The target is bacterial holo-[acyl-carrier-protein] synthase.

Target sequence: MTNIGIDLVKISRIQHAVERWGDRFLKRVFSSQEIDYCYQKKGRAIYASLAARFAAKEAFIKAVSEHVQEPVSWKDCEIGILEGGKPTLLVSECFRKQLFDANLQVSLSHDGDYAIALVFLNIQSHK

Starting nanobody, numbered sequentially along the chain: QVQLQESGGGLVQAGGSLRLSCAASERTGLIYRVGWFRQAPGREREFLAQIRLITDRTYYAESVKDRTTISRDNAKNTVYLEMNNLNADDTGIYFCAAATGGMGRRPEEYDYWGQGTQVTVSS

Modelled complex:
Amino acid sequence: MTNIGIDLVKISRIQHAVERWGDRFLKRVFSSQEIDYCYQKKGRAIYASLAARFAAKEAFIKAVSEHVQEPVSWKDCEIGILEGGKPTLLVSECFRKQLFDANLQVSLSHDGDYAIALVFLNIQSHK
Amino acid sequence: QVQLQESGGGLVQAGGSLRLSCAASERTGLIYRVGWFRQAPGREREFLAQIRLITDRTYYAESVKDRTTISRDNAKNTVYLEMNNLNADDTGIYFCAAATGGMGRRPEEYDYWGQGTQVTVSS
Repeated sequence: MTNIGIDLVKISRIQHAVERWGDRFLKRVFSSQEIDYCYQKKGRAIYASLAARFAAKEAFIKAVSEHVQEPVSWKDCEIGILEGGKPTLLVSECFRKQLFDANLQVSLSHDGDYAIALVFLNIQSHK
Repeated sequence: QVQLQESGGGLVQAGGSLRLSCAASERTGLIYRVGWFRQAPGREREFLAQIRLITDRTYYAESVKDRTTISRDNAKNTVYLEMNNLNADDTGIYFCAAATGGMGRRPEEYDYWGQGTQVTVSS
């Protein structure tokens, strides 16, 4: 069984949210590791990196919500970085059990004022 | 514009402690990290400590980590540096600095600087 979530995020809207609500917005949406990773960058690259992660969290919610029993929040998905810079999905313990043996993959991109993320969910059938 | 103002400097006896304050003129929502530096006469600015304002993670220079604490009070928009067991080598001008991003601890990695406050350690 295969499911796909996709989300497109305007980078300037993320920048506006940070400028208006500051750490309340950031802490509500992102983990400390995600915040520190994004803010190691400079200037507009900070907001592009945040927007891509927000899109990934939205795409994750879209991809998994029909396969889990609880509402999915932004913090149930954290975007990690593998060796070599490749993004990966880290799922909260609660949903890890419900997505038992699921293969979750993520891809991120941005260009201009837009960031996009795709989350691919593949659940192996026993029969 | 972000403006930084240090306070709390002055004359301190050897073995004593200092507590410096760095007040920012604006909310720190656009400022990611604040660091403290010092400059002894004839020396380059030396990194002491930094705090990441959103995550409260701290980093200390190895030479001072055992006796130094950086902290903040978000309600007062203020970052503090405390240093204990002072000696003559701690005499110098202490600066706070702020950056909107990055991880570097060199002075050129910081975007805004205070004017500095003199700390003099006497025997």

All structures and binding effects described here are computed predictions, not measurements.

The binder's Arg52 forms a salt bridge with target Asp36, its Ile54 nestles among target Asp23, Leu26, Lys27, Ile35 and Tyr39, and its Thr100 grazes target Tyr39 and Ile46. Are Arg52→Tyr, Ile54→Tyr and Thr100→Leu together predicted to help or harm binding?

They harm it, and no reliable pose emerges. Losing the charge beside target Asp36 may contribute. The starting design remains the template, the best design so far, on which each trial builds.

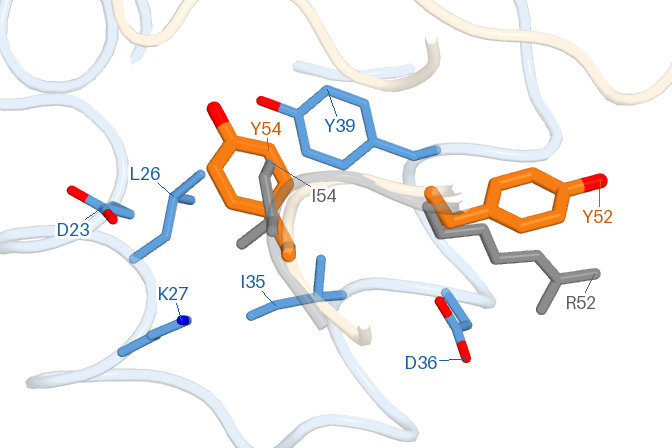
Ile54→Tyr and Arg52→Tyr near target Leu26, Asp36 and Tyr39, with old side chains gray, new ones orange and target residues blue. In every panel, a dashed line is a polar contact in that particular model; the text counts only contacts that most of the models share.

Is a variant with Ile54→Met, Arg57→Val and Gly102→Ser a predicted improvement or a regression? In the template, Ile54 lies against target Leu26 and Ile35, Arg57 pairs with target Asp36, and Gly102 makes backbone hydrogen bonds with target Tyr39 and Lys41.

A regression. The binder cannot be placed with confidence, so contacts cannot show which change is responsible.

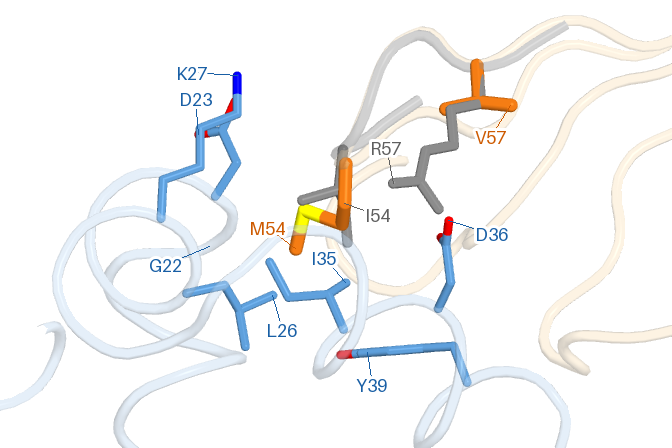
Ile54→Met and Arg57→Val, overlaid on the template's pose, near target Leu26, Ile35 and Asp36.

Binder Gly29 brushes target Val18, while Thr55 rests against target Ser32, Ile35 and Asp36, hydrogen-bonding to the last. In what direction, if any, would Gly29→Pro and Thr55→Ser move predicted binding?

It stays about level, and the template stands. Pro29 finds no lasting contact, Ser55 only skims target Ser32 and Asp36, and Arg57 loses its packing against that aspartate. These lost contacts appear dispensable, unless the proline compensates.

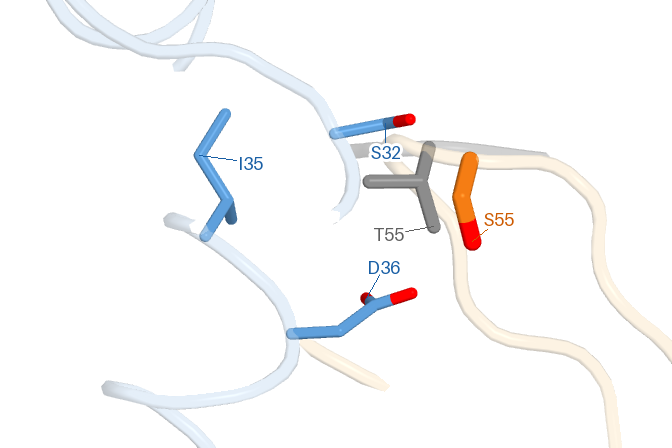
Thr55→Ser beside target Ser32, Ile35 and Asp36.

Do Ile54→Gln and Arg57→Leu reduce predicted affinity? Ile54 occupies the patch around target Leu26 and Ile35, and Arg57 leans on target Ser32 while pairing with target Asp36.

Yes, affinity seems to decrease, and the pose becomes uncertain. A polar amide on a partly greasy patch and a hydrocarbon beside a carboxylate are both plausible mismatches.

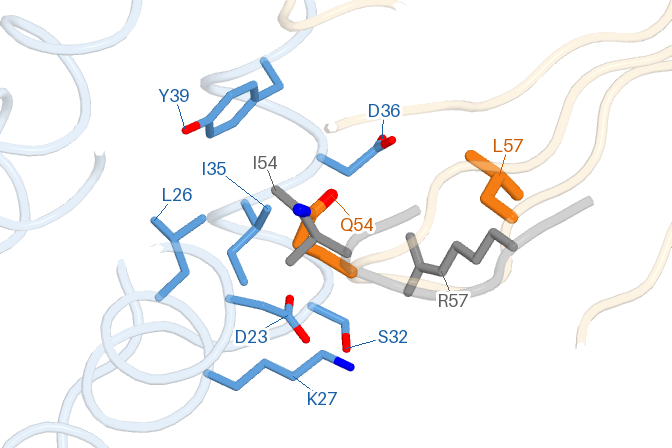
Ile54→Gln and Arg57→Leu near target Leu26, Ser32, Ile35 and Asp36.

How does a variant with Gly29→Pro, Leu30→Tyr and Arg57→Lys compare with the template in predicted affinity? Gly29 just reaches target Val18, Leu30 grazes target Glu19 and Tyr47, and Arg57 pairs with target Asp36.

It far outperforms the template and takes its place. Tyr30 settles against target Val18, Gly22, Leu26 and Tyr39 and hydrogen-bonds to target Asp23. Lys57 keeps the salt bridge and Pro29 brushes target Glu19, although binder Ile54 and Thr55 lose their hydrogen bonds. The tyrosine plausibly helps by covering nonpolar surface while satisfying a polar partner, but this trial does not isolate it.

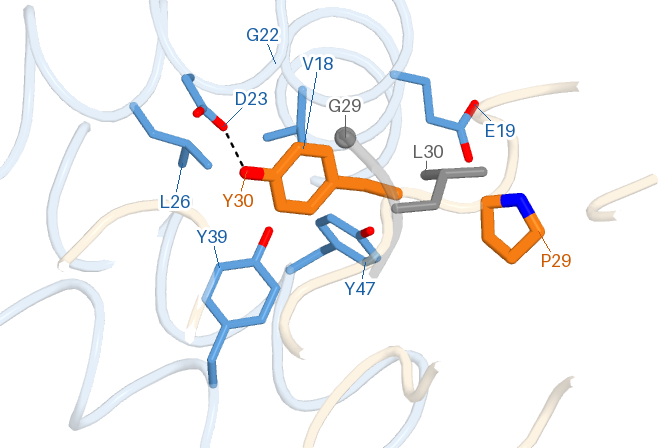
Leu30→Tyr and Gly29→Pro near target Val18, Glu19, Asp23, Leu26 and Tyr39.

Binder Pro29 now lies lightly against target Glu19, and Tyr30 spans target Val18, Asp23 and Tyr39. Should Pro29→Asp and Tyr30→Ile be expected to help or harm binding?

They harm it greatly, leaving no dependable pose. Isoleucine lacks tyrosine's reach and hydroxyl, and the new aspartate may repel target Glu19.

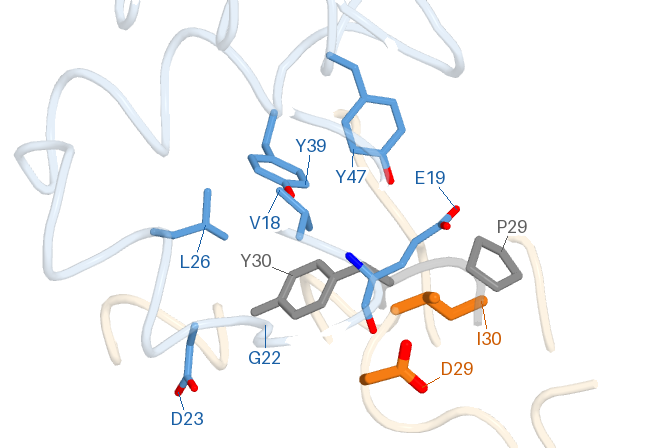
Tyr30→Ile and Pro29→Asp near target Val18, Glu19, Asp23 and Tyr39.

Binder Thr55 rests on target Ser32, and Asp56 has no steady partner on the target. In modelled binding, are Thr55→Ser and Asp56→Glu an improvement or a regression?

An improvement, and both enter the template. Ser55 hydrogen-bonds to target Asp36, binder Tyr32 gains packing against the same residue, and Glu56 remains unengaged. The smaller serine may position its hydroxyl more easily here. It brings no net gain in the earlier trial with Gly29→Pro, so context or Glu56 may matter.

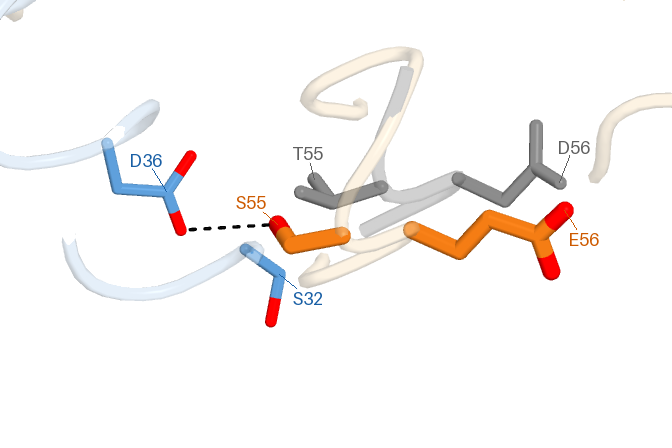
Thr55→Ser and Asp56→Glu with target Ser32 and Asp36.

Which way, if any, would Tyr30→His, Tyr32→Ile and Arg52→Thr move predicted binding? Tyr30 hydrogen-bonds to target Asp23, Tyr32 lies on target Tyr39 and hydrogen-bonds to target Asp36, and Arg52 pairs with that same aspartate.

Sharply downward, with no trustworthy pose. Shrinking the aromatic surface while taking partners from target Asp36 probably removes too much.

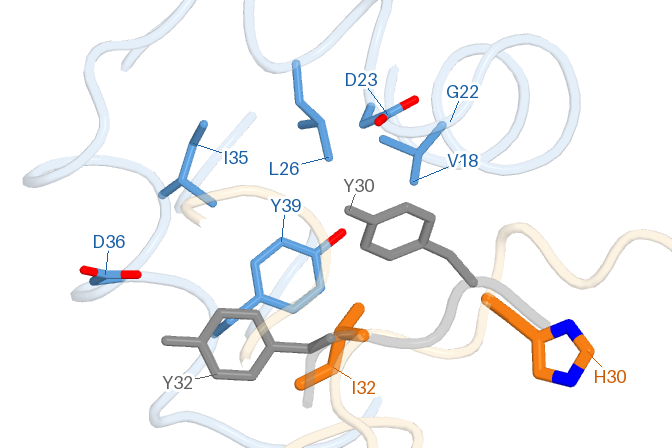
Tyr30→His and Tyr32→Ile near target Asp23, Leu26, Asp36 and Tyr39.

Binder Tyr30 covers the patch around target Val18 and Leu26, and Gly102 bonds to the backbone of target Tyr39 and Lys41. Do Tyr30→Ser and Gly102→Ile reduce computed affinity?

Yes, it seems to fall steeply, and the binder's placement is unclear. Serine is probably too small for the patch, and branched isoleucine may distort a loop that suits glycine.

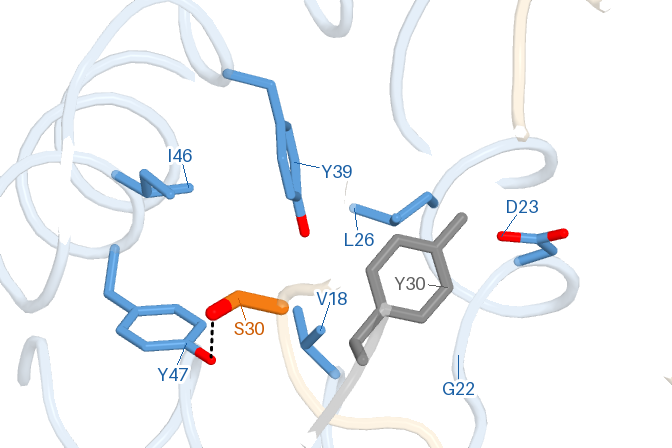
Tyr30→Ser near target Val18, Asp23, Leu26 and Tyr39.

Target Asp36 receives salt bridges from binder Arg52 and Lys57 and a hydrogen bond from binder Ser55. How does a variant with Arg52→His, Ser55→Lys and Lys57→Tyr compare with the template in expected affinity?

It falls far short, and no convincing pose appears. A lysine at position 55 apparently cannot replace the arrangement of charges and hydroxyl around the aspartate.

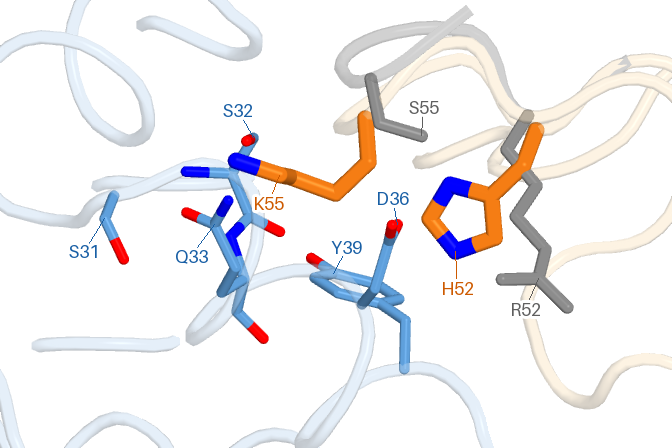
Ser55→Lys and Arg52→His, overlaid on the template's pose, near target Ser32, Gln33 and Asp36.

Are Tyr30→Ile and Ser55→Phe predicted to help or harm binding? Tyr30 both presses against and hydrogen-bonds to target Asp23, and Ser55 bonds to target Asp36.

They harm it badly. Phe55 spreads over target Lys27, Ser31, Ser32 and Ile35, but Ile30 holds no steady contact, and binder Glu109 loses its salt bridge to target Lys42. The added packing seems unable to repay what the tyrosine and serine provide.

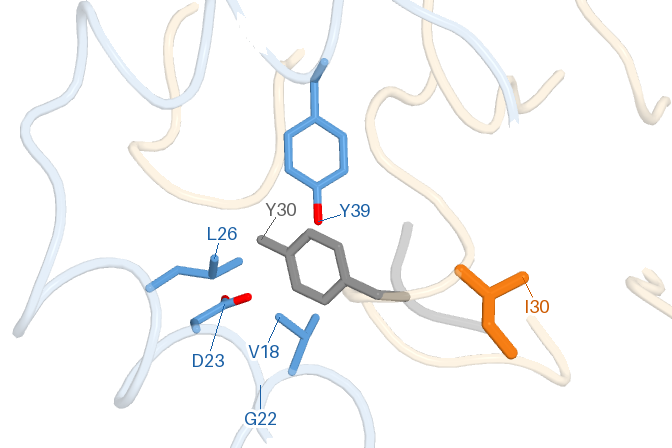
Tyr30→Ile beside target Val18, Gly22, Asp23, Leu26 and Tyr39.

Binder Tyr32 and Lys57 both engage target Asp36, while Gly101 skims target Tyr39, Lys41 and Ile46. For predicted binding, are Tyr32→Thr, Lys57→Arg and Gly101→Lys an improvement or a regression?

A large regression, without a reliable pose. Arginine at 57 makes the salt bridge in the starting design, so the lost ring at 32 or the long, charged side chain at 101 is the likelier cause.

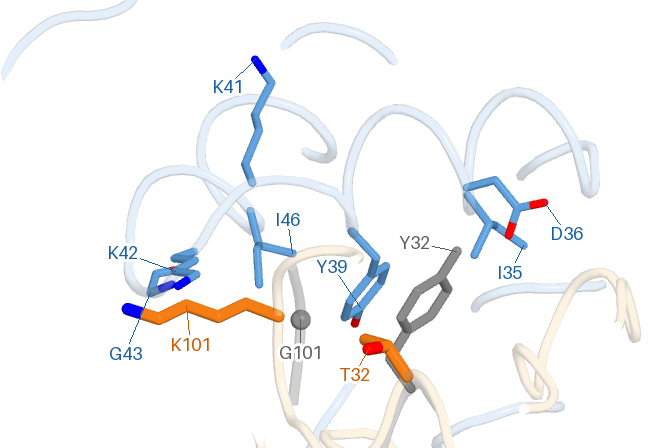
Tyr32→Thr and Gly101→Lys, overlaid on the template's pose, near target Asp36, Tyr39, Lys41 and Lys42.

In what direction, if any, would Gly101→Ile and Glu109→Ser move modelled binding? Gly101 lightly touches target Tyr39, Lys41 and Ile46, and Glu109 pairs with target Lys42.

Far downward, and the pose is unresolved. A branched, greasy side chain may fit poorly against the target's loop, and the missing charge may add to the cost.

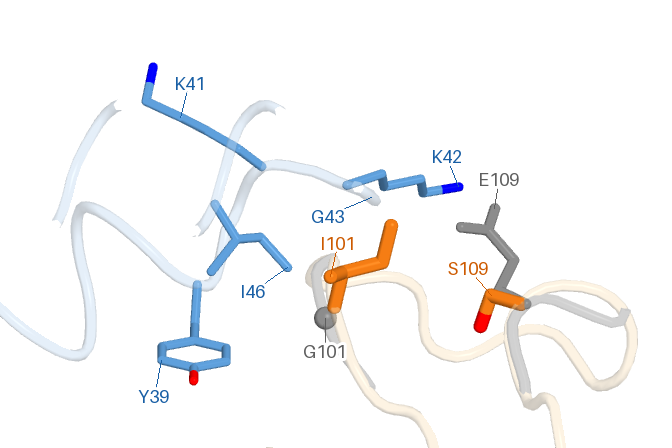
Gly101→Ile and Glu109→Ser, overlaid on the template's pose, near target Lys41, Lys42 and Ile46.

Binder Gly101 makes glancing contact around target Lys41, and Met103 rests on target Gln40. Do Gly101→Asn and Met103→Ser reduce predicted affinity?

No, it seems to increase, and both changes join the template. Asn101 hydrogen-bonds to the backbone of target Lys41, while binder Ser103 and Tyr32 bond to target Gln40. Compact polar side chains appear to suit this edge, outweighing the loss of Gly102's bond to target Lys41 and Glu109's salt bridge to target Lys42.

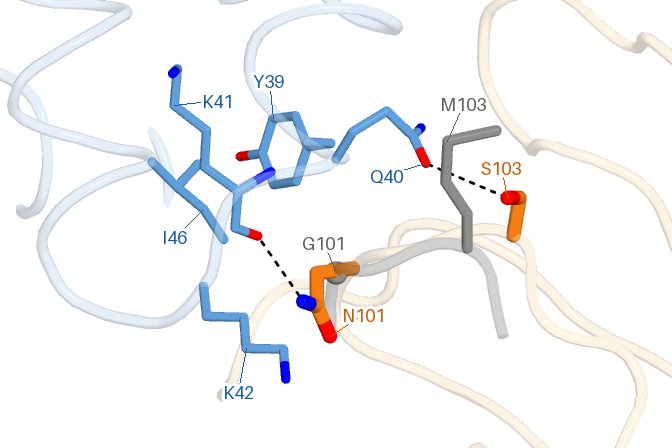
Gly101→Asn and Met103→Ser near target Tyr39, Gln40 and Lys41.

How does a variant with Tyr30→Ile, Tyr32→Phe and Ser55→Thr compare with the template in computed affinity? Tyr30 hydrogen-bonds to target Asp23, Tyr32 to target Asp36 and Gln40, and Ser55 to target Asp36.

It falls far below. Ile30 only grazes target Val18 and Gly22, and Phe32 keeps its packing with target Tyr39 but has no hydroxyl to offer. Thr55 still bonds to target Asp36, which points toward the lost tyrosines as the cause.

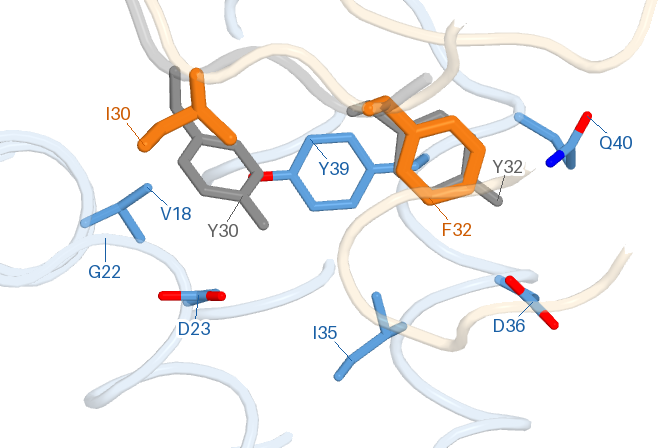
Tyr30→Ile and Tyr32→Phe near target Val18, Asp23, Asp36, Tyr39 and Gln40.

Binder Tyr30 and Ile54 both contact target Asp23 and Leu26, and Ser55 bonds to target Asp36. Would Tyr30→Lys, Ile54→Trp and Ser55→Tyr help or harm predicted binding?

They harm it severely, and the pose shifts. Trp54 keeps the isoleucine's partners and adds target Tyr39, and Tyr55 hydrogen-bonds to target Lys75 and the backbone of target Phe30. Lys30, however, finds no steady contact, and binder Tyr32 loses its bond to target Gln40. New contacts from bulky rings apparently do not offset these losses.

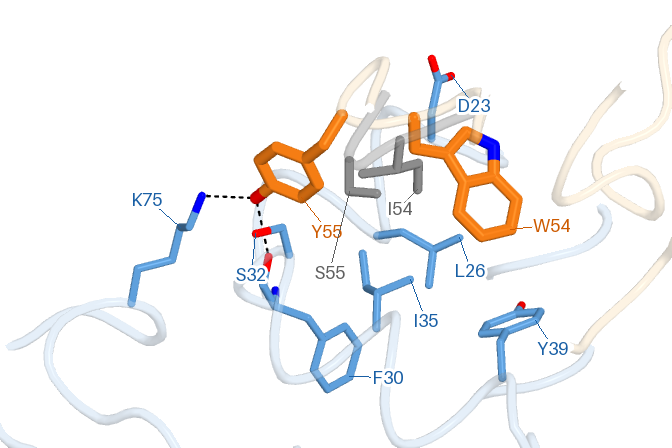
Ile54→Trp and Ser55→Tyr near target Leu26, Phe30, Ile35, Tyr39 and Lys75.

In expected binding, are Tyr30→Ile and Ser103→Tyr an improvement or a regression? Tyr30 sits against target Val18, Gly22, Leu26 and Tyr39, and Ser103 bonds to target Gln40.

A large regression, with no dependable pose to explain it. Every variant that gives up Tyr30 fares far worse, which suggests that it matters, although it is never changed alone.

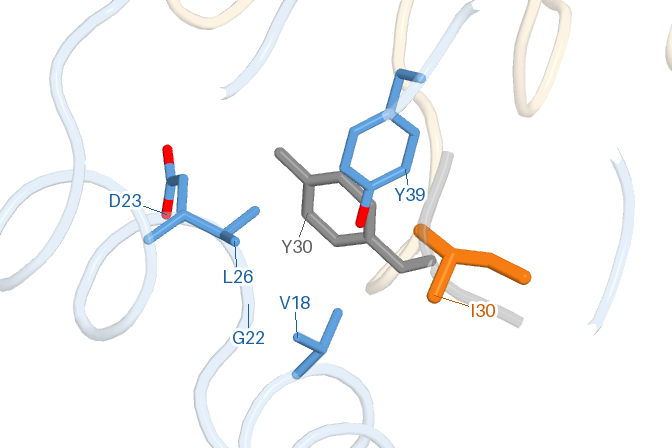
Tyr30→Ile near target Val18, Gly22, Asp23, Leu26 and Tyr39.

The best design overall carries Gly29→Pro, Leu30→Tyr, Thr55→Ser, Asp56→Glu, Arg57→Lys, Gly101→Asn and Met103→Ser. It is predicted to bind far better than the start, with a confidently modelled interface.

Final sequence: QVQLQESGGGLVQAGGSLRLSCAASERTPYIYRVGWFRQAPGREREFLAQIRLISEKTYYAESVKDRTTISRDNAKNTVYLEMNNLNADDTGIYFCAAATNGSGRRPEEYDYWGQGTQVTVSS

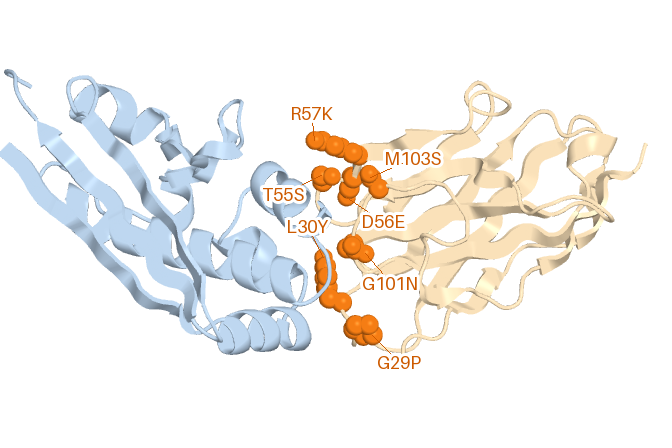
The final complex, with the target pale blue, the binder pale orange and side chains that differ from the start as orange spheres.

The predictions favor tyrosine at binder position 30, covering target Val18, Gly22, Leu26 and Tyr39 and bonding to target Asp23, with isoleucine at 54 on the neighboring patch around target Leu26 and Ile35. Around target Asp36, they favor positive charges and hydroxyls: arginine at 52, lysine at 57, tyrosine at 32 and a small serine at 55. Along target Tyr39 to Lys41, they favor compact hydrogen-bonding residues, with asparagine at 101 and serine at 103 flanking glycine at 102. Binder Pro29 and Glu56 have no clear role at the interface.

The changes to avoid, judging from trials that always combine several, are replacing the tyrosine at 30 or 32, stripping positive partners from target Asp36, putting bulky side chains at 54 or 55, and placing large or greasy ones at 101 to 103.